User: The target is a Fis family transcriptional regulator from Pseudoalteromonas.

Target sequence: MTKTQKLRDKKIRHALTTACESIKHSYPGFAYLTHTIDFKNETKSLKVKCYFEDDTAYHESETHFTQIINIITAELGKINLPIAAKQISFLVD

Starting minibinder: SYSFYFILGYDLTPEELIELFIEYFIKYLILRRKLKTASGEEAKEIEKQIEKVRRRMKRAIEALLQQ

All structures and binding effects discussed here are predictions, not measurements.

The first round changes the binder's phenylalanine 4 to leucine, glycine 9 to histidine and aspartate 11 to leucine. What happens?

Expert: Phe4, on the binder's strand, rests against target Thr34 and Thr36, while loop residues Gly9 and Asp11 graze a target helix around Thr17. Predicted binding is much weaker, so the start remains the working design. No reliable bound arrangement emerges, and the three effects cannot be separated.

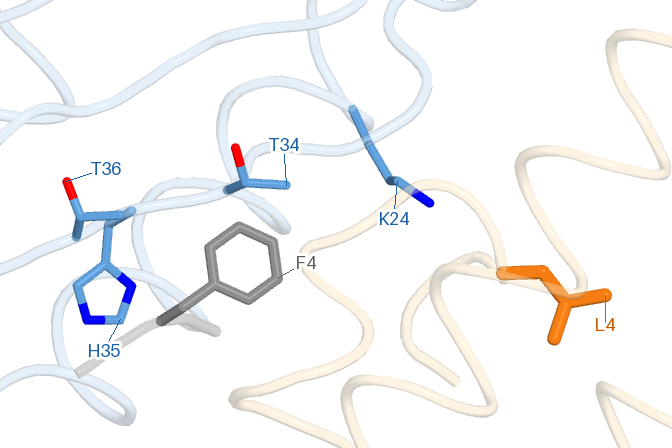
Phenylalanine 4 to leucine, overlaid on the earlier pose near target Thr34 and Thr36, with the old side chain gray, the new orange and target residues blue. Dashes in these pictures mark polar contacts in a single prediction; the discussion ignores those that don't recur across predictions.

User: What about arginine 56 to lysine?

Expert: Arg56, on the binder's second helix, forms salt bridges with target Glu53 and Asp93. Predicted affinity decreases sharply, and the binder's placement becomes uncertain. Lysine keeps the charge, so arginine's reach and broad charged tip probably matter for engaging both acids.

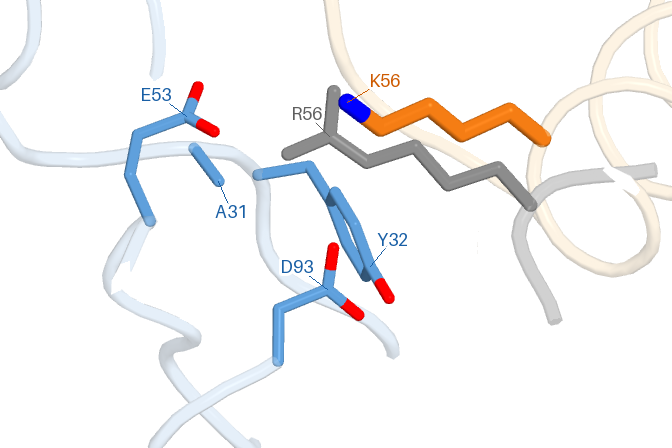
Arginine 56 to lysine, beside target Glu53 and Asp93.

User: And arginine 59 to valine?

Expert: On the same helix, Arg59 lies against target Tyr32 and Tyr51 and hydrogen bonds to both. The edit is predicted to weaken binding. There is no dependable structure to inspect, but valine may be too short to span those rings.

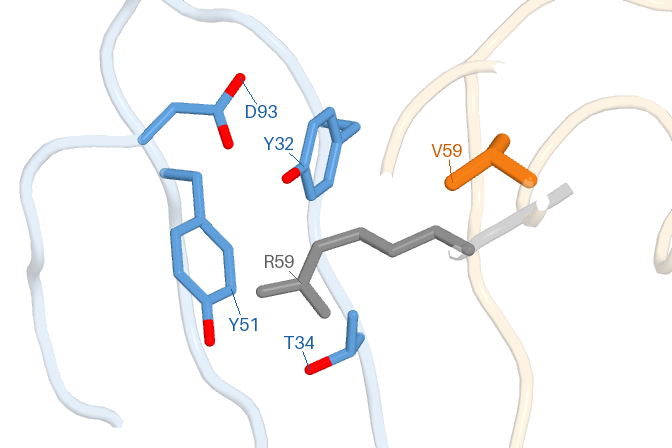
Arginine 59 to valine, near target Tyr32 and Tyr51.

User: How about serine 3 to alanine, tyrosine 5 to glycine and aspartate 11 to glutamate?

Expert: Ser3 pairs backbones with target Ile37 and touches Phe39. Tyr5 pairs with target His35, contacts Arg13 and hydrogen bonds to Asp9, while the binder's Asp11 skims target His14 and Thr17. Predicted binding is stronger, and all three edits enter the working design.

The strand pairing survives the loss of tyrosine's side-chain contacts. Binder Ser1 and Phe4 gain backbone hydrogen bonds to target Phe39 and Arg13, respectively, and binder Arg55 gains a salt bridge to target Asp93. Removing the ring may let the strand settle, though no single edit can take the credit.

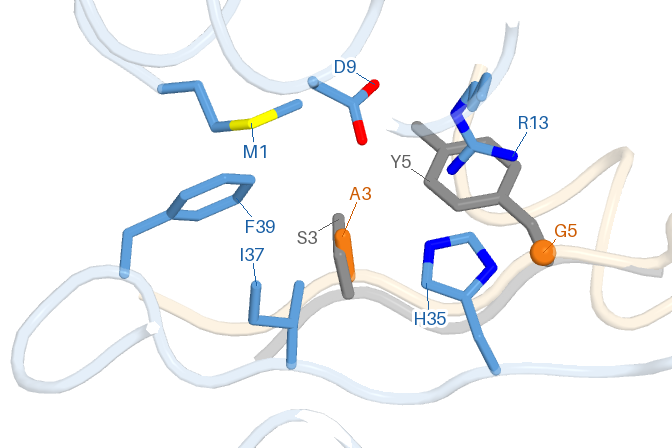
Tyrosine 5 to glycine and serine 3 to alanine, with target Arg13, His35, Ile37 and Phe39.

User: What follows from glycine 5 to alanine, leucine 8 to valine and lysine 48 to glutamate?

Expert: Gly5 pairs with target His35. Leu8, in the loop, touches target Tyr32 and bonds through its backbone to target Lys24. The binder's helical Lys48 has no lasting contact. Predicted affinity decreases greatly, leaving no trustworthy complex. Crowding along the strand is possible, but the cause is unresolved.

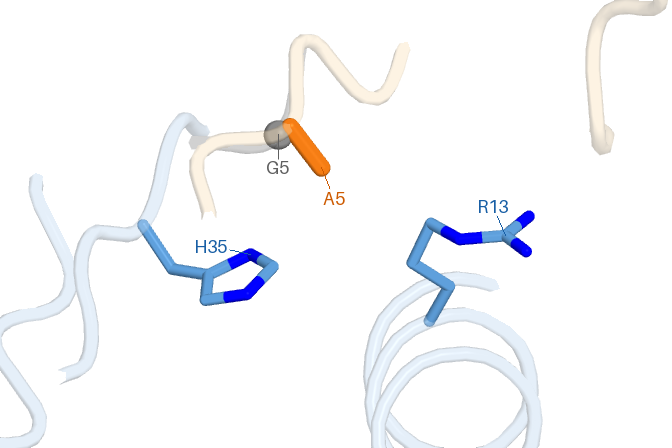
Glycine 5 to alanine, near target Arg13 and His35.

User: What does tyrosine 10 to phenylalanine do?

Expert: This loop tyrosine only brushes target Thr17. Predicted binding is about the same, and the edit is not kept. Phenylalanine makes the same light contact, suggesting the hydroxyl contributes little.

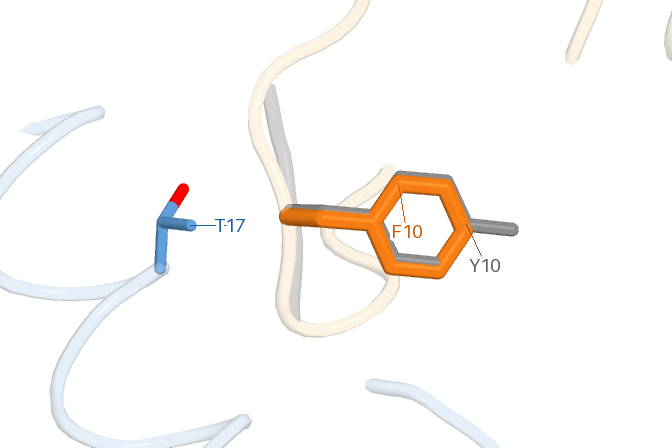
Tyrosine 10 to phenylalanine, beside target Thr17.

User: And leucine 8 to tryptophan?

Expert: Leu8 contacts target Tyr32 and Lys24. With tryptophan, predicted binding is weaker. Both interactions persist, so the contacts do not explain the decline.

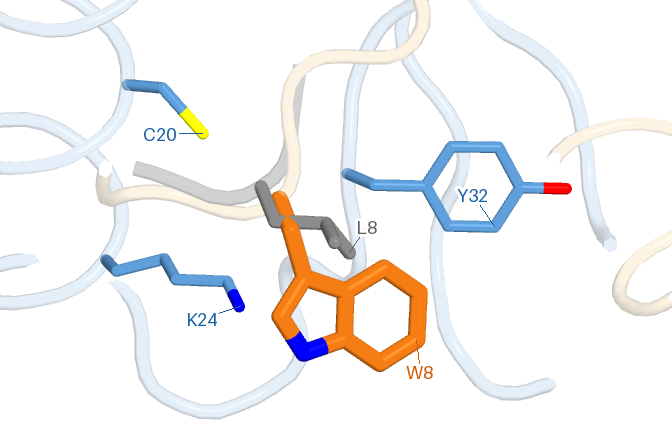
Leucine 8 to tryptophan, near target Lys24 and Tyr32.

User: What about tyrosine 2 to leucine with phenylalanine 4 to tyrosine?

Expert: On the strand, Tyr2 touches and hydrogen bonds to target Asp38, and Phe4's ring covers target Thr34. Predicted affinity is essentially unchanged, and neither edit is kept. Both replacements preserve the packing, so the lost hydrogen bond appears dispensable.

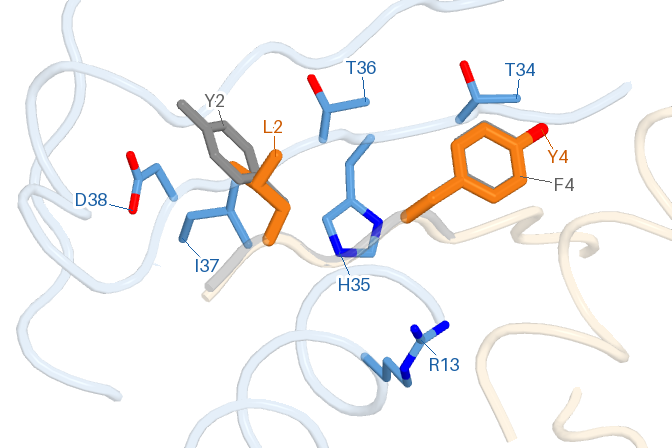
Tyrosine 2 to leucine and phenylalanine 4 to tyrosine, along target Thr34 to Asp38.

User: How does arginine 59 to lysine fare?

Expert: Arg59 now contacts target Thr34 as well as bonding to Tyr32 and Tyr51. Predicted affinity increases, and lysine joins the working design. It touches all three but loses the hydrogen bond to target Tyr51, hinting that packing matters more here than that bond.

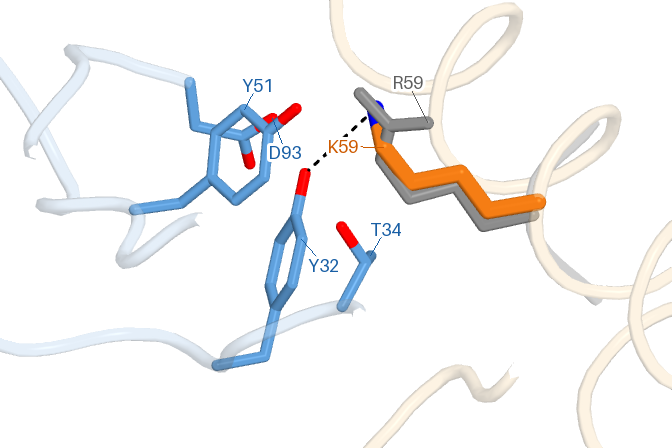
Arginine 59 to lysine, with target Tyr32, Thr34 and Tyr51.

User: And lysine 59 to phenylalanine?

Expert: Lys59 lies across that patch, hydrogen bonding to target Tyr32. The edit is predicted to strengthen binding and is carried forward. Phenylalanine contacts the same three residues without a hydrogen bond, and its flat ring probably suits the aromatic surface. Binder Arg55 also meets target Tyr51 and recovers the Asp93 salt bridge it lost in the previous round.

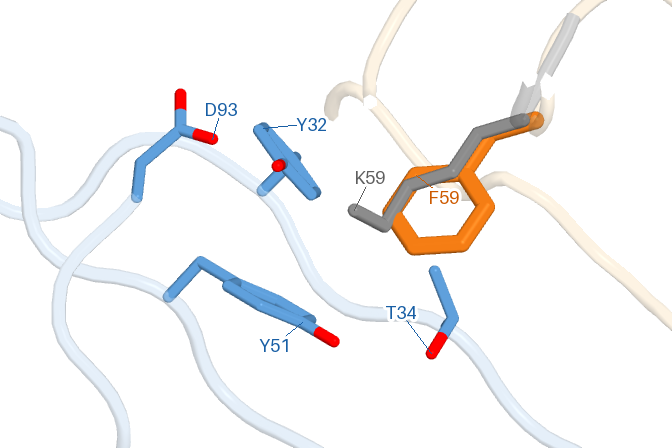
Lysine 59 to phenylalanine, with target Tyr32, Thr34 and Tyr51.

User: What happens with leucine 8 to methionine and arginine 56 to proline?

Expert: Leu8's backbone bonds to target Lys24, while Arg56 bridges target Glu53 and Asp93 and leans on Tyr32. Predicted binding is far weaker, with no convincing placement. Proline cannot form salt bridges and tends to break helices, making it the likelier cause, though methionine may contribute.

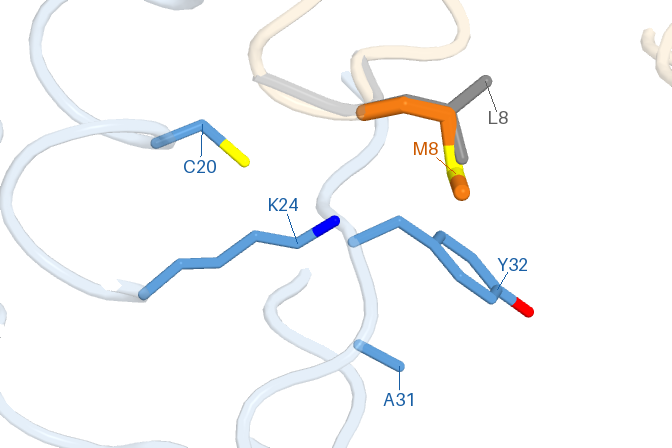
Leucine 8 to methionine, near target Lys24 and Tyr32.

User: How about glycine 9 to serine, glutamate 11 to histidine and arginine 55 to glutamine?

Expert: Gly9 and Glu11 lightly touch the target helix, and Arg55 engages target Tyr51 and Asp93. Together the edits are predicted to weaken binding severely, and the new contacts cannot be assigned. Losing the salt bridge or restricting the loop could each be responsible.

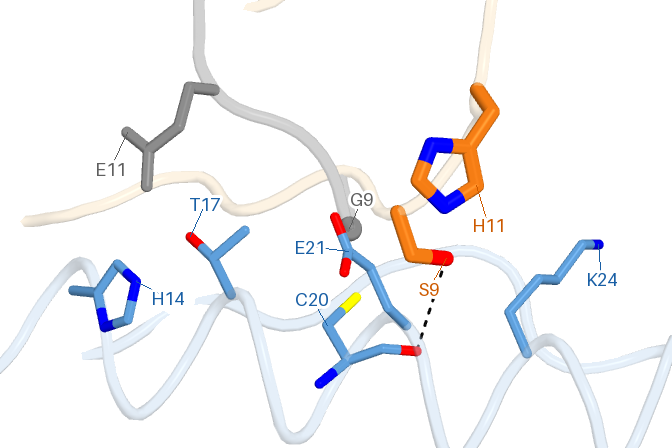
Glycine 9 to serine and glutamate 11 to histidine, near target His14, Thr17 and Glu21.

User: What about tyrosine 2 to isoleucine?

Expert: Tyr2 sits against target Asp38. Predicted affinity holds about level, so the working design keeps tyrosine. Isoleucine makes the same contact, which apparently needs no ring.

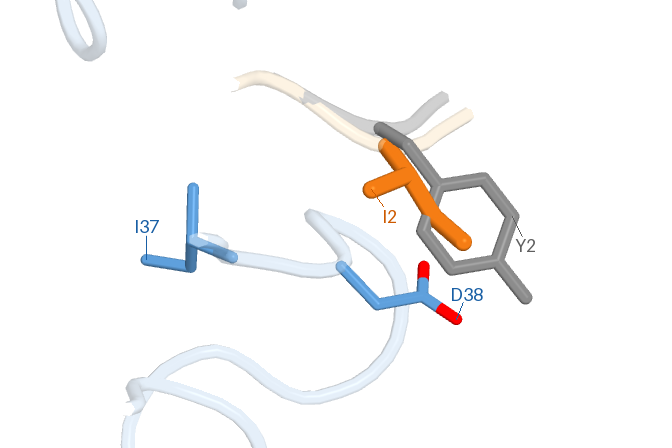
Tyrosine 2 to isoleucine, beside target Ile37 and Asp38.

User: And alanine 3 to glycine with glycine 5 to arginine?

Expert: These residues pair with the target backbone at Ile37 and His35, and the alanine also touches target Phe39. Predicted binding is much weaker. The pairing remains, but the Phe39 contact disappears. Arg5 forms a salt bridge with target Asp9 while pressing close to the target's positive Arg13. Repulsion, lost packing and a floppier strand may outweigh that attraction.

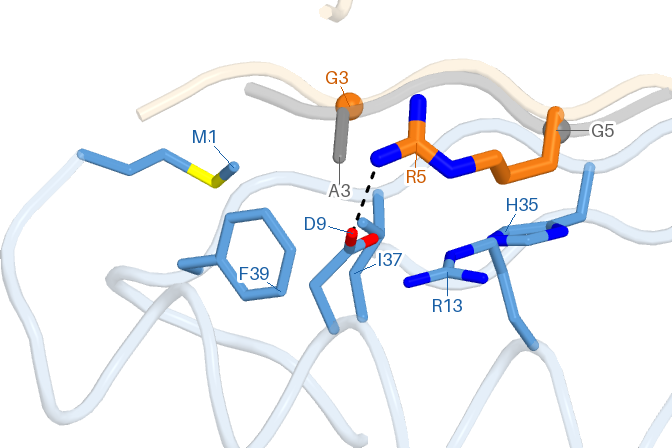
Alanine 3 to glycine and glycine 5 to arginine, with target Asp9, Arg13 and Phe39.

User: What does isoleucine 7 to asparagine do?

Expert: Ile7, at the strand's end, nestles among target Arg13, Leu16, Thr17, Cys20 and Leu33. Predicted binding hardly changes, and isoleucine stays. Asparagine loses contact with target Arg13 and Leu16, but a new hydrogen bond to Thr17 may compensate.

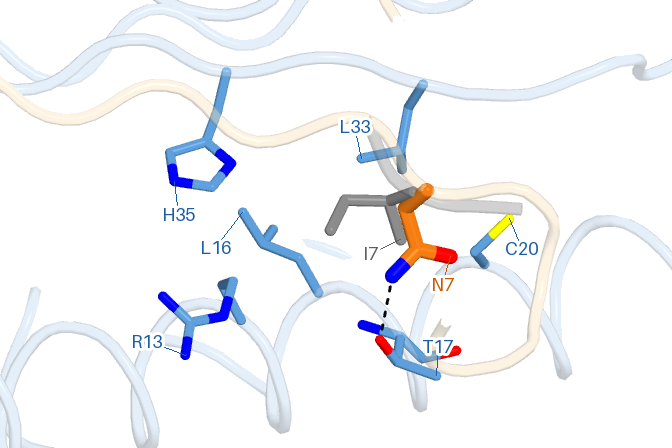
Isoleucine 7 to asparagine, among target Leu16, Thr17, Cys20 and Leu33.

User: And phenylalanine 59 to leucine?

Expert: Phe59 covers target Tyr32, Thr34 and Tyr51. Predicted affinity decreases. Neither Leu59 nor binder Arg55 reaches target Tyr51, suggesting that a hydrophobic side chain here also needs to span the patch.

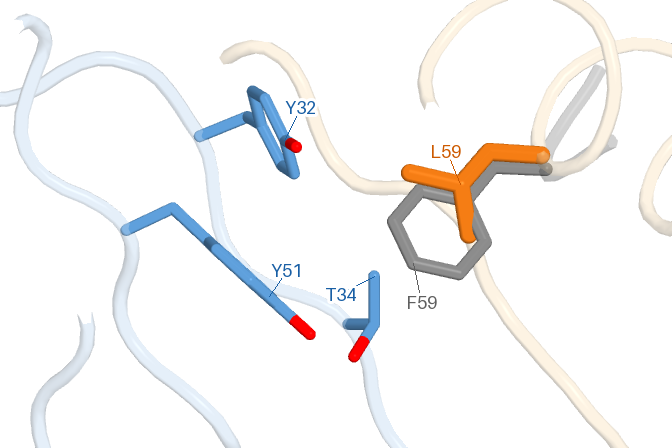
Phenylalanine 59 to leucine, with target Tyr32, Thr34 and Tyr51.

User: What about tyrosine 2 to isoleucine together with glutamine 66 to serine?

Expert: Tyr2 touches target Asp38, while Gln66, at the end of the binder's second helix, has no stable partner on the target. Predicted binding is stronger, and both edits enter the working design. Ile2 keeps its contact, and Ser66 just grazes target Met1. Isoleucine alone is neutral, which points to serine or the combination, but the contacts offer little explanation.

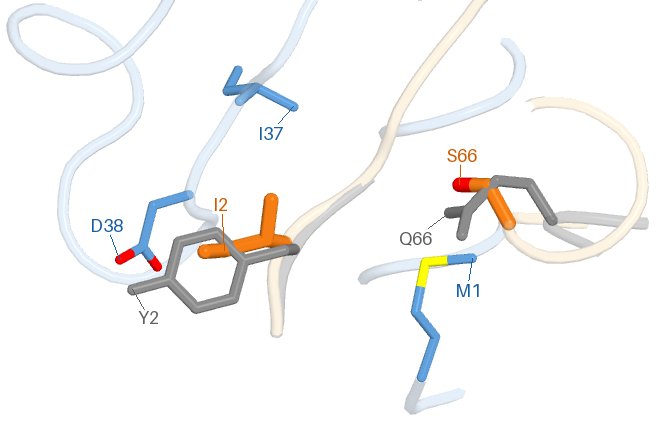
Tyrosine 2 to isoleucine and glutamine 66 to serine, with target Met1 and Asp38.

User: How do leucine 8 to tyrosine and phenylalanine 59 to arginine fare?

Expert: Leu8 contacts target Lys24 and Tyr32, and Phe59 covers the target's tyrosine patch. Predicted affinity decreases steeply, without a well-defined complex. Earlier rounds disfavor a bulky ring at position 8 and prefer phenylalanine to arginine at 59, so both edits may contribute.

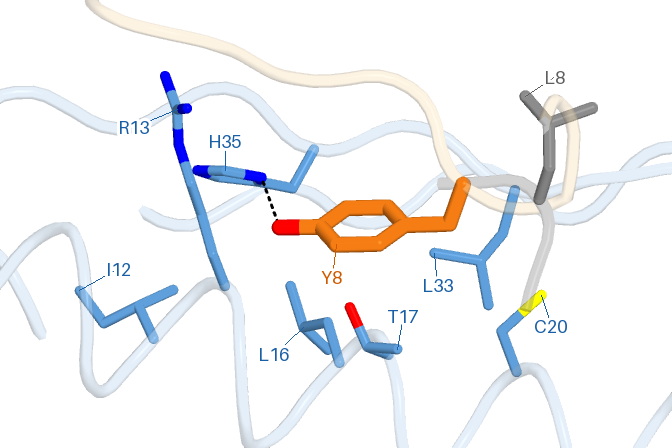
Leucine 8 to tyrosine, shown with target Arg13, Leu16, Thr17 and Leu33.

User: And isoleucine 7 to tryptophan?

Expert: Ile7 sits between the target's helix and strand, pairing backbones with its Leu33. The edit is predicted to weaken binding. Tryptophan adds contact with target His35 and a hydrogen bond to Thr17, but binder Leu8 and Glu11 lose their bonds to target Lys24 and His14. The large ring may displace the neighboring loop.

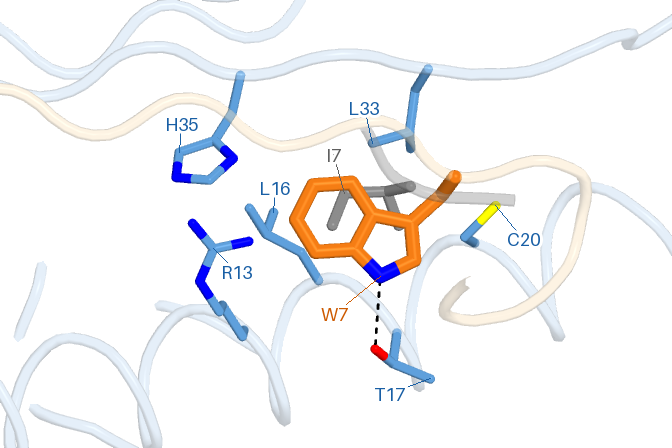
Isoleucine 7 to tryptophan, among target Thr17, Leu33 and His35.

User: Which design is best overall, and what does this target want?

Expert: The best is the working design carrying Ile2, Ala3, Gly5, Glu11, Phe59 and Ser66, whose predicted binding is far stronger than the start's.

Final sequence: SIAFGFILGYELTPEELIELFIEYFIKYLILRRKLKTASGEEAKEIEKQIEKVRRRMKFAIEALLSQ

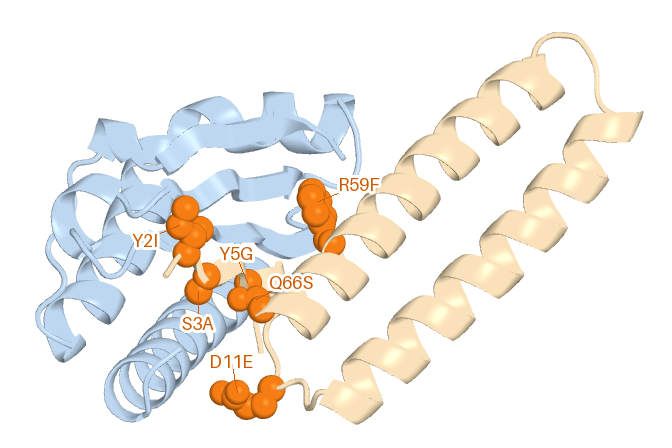
The final complex, with the target pale blue, the binder pale orange and side chains that differ from the start as orange spheres.

The predictions favor a binder strand that pairs with the target backbone from Leu33 to Phe39. The preferred strand has alanine at 3 and glycine at 5, adopted together with glutamate at 11 in the loop. Position 2 accepts tyrosine, leucine or isoleucine, position 4 phenylalanine or tyrosine, and position 7 a medium-sized side chain, even a polar one. Leucine remains the choice at 8.

On the binder's helix, they favor positive residues at 52, 55 and 56 facing target Glu53 and Asp93, with arginine specifically at 56. Position 59 does best with phenylalanine spanning target Tyr32, Thr34 and Tyr51.

They argue against tryptophan at binder positions 7 or 8, lysine at 56 and short aliphatic side chains at 59. Proline at 56 and a positive charge at 5, beside target Arg13, also look unfavorable, though that evidence comes from combined edits.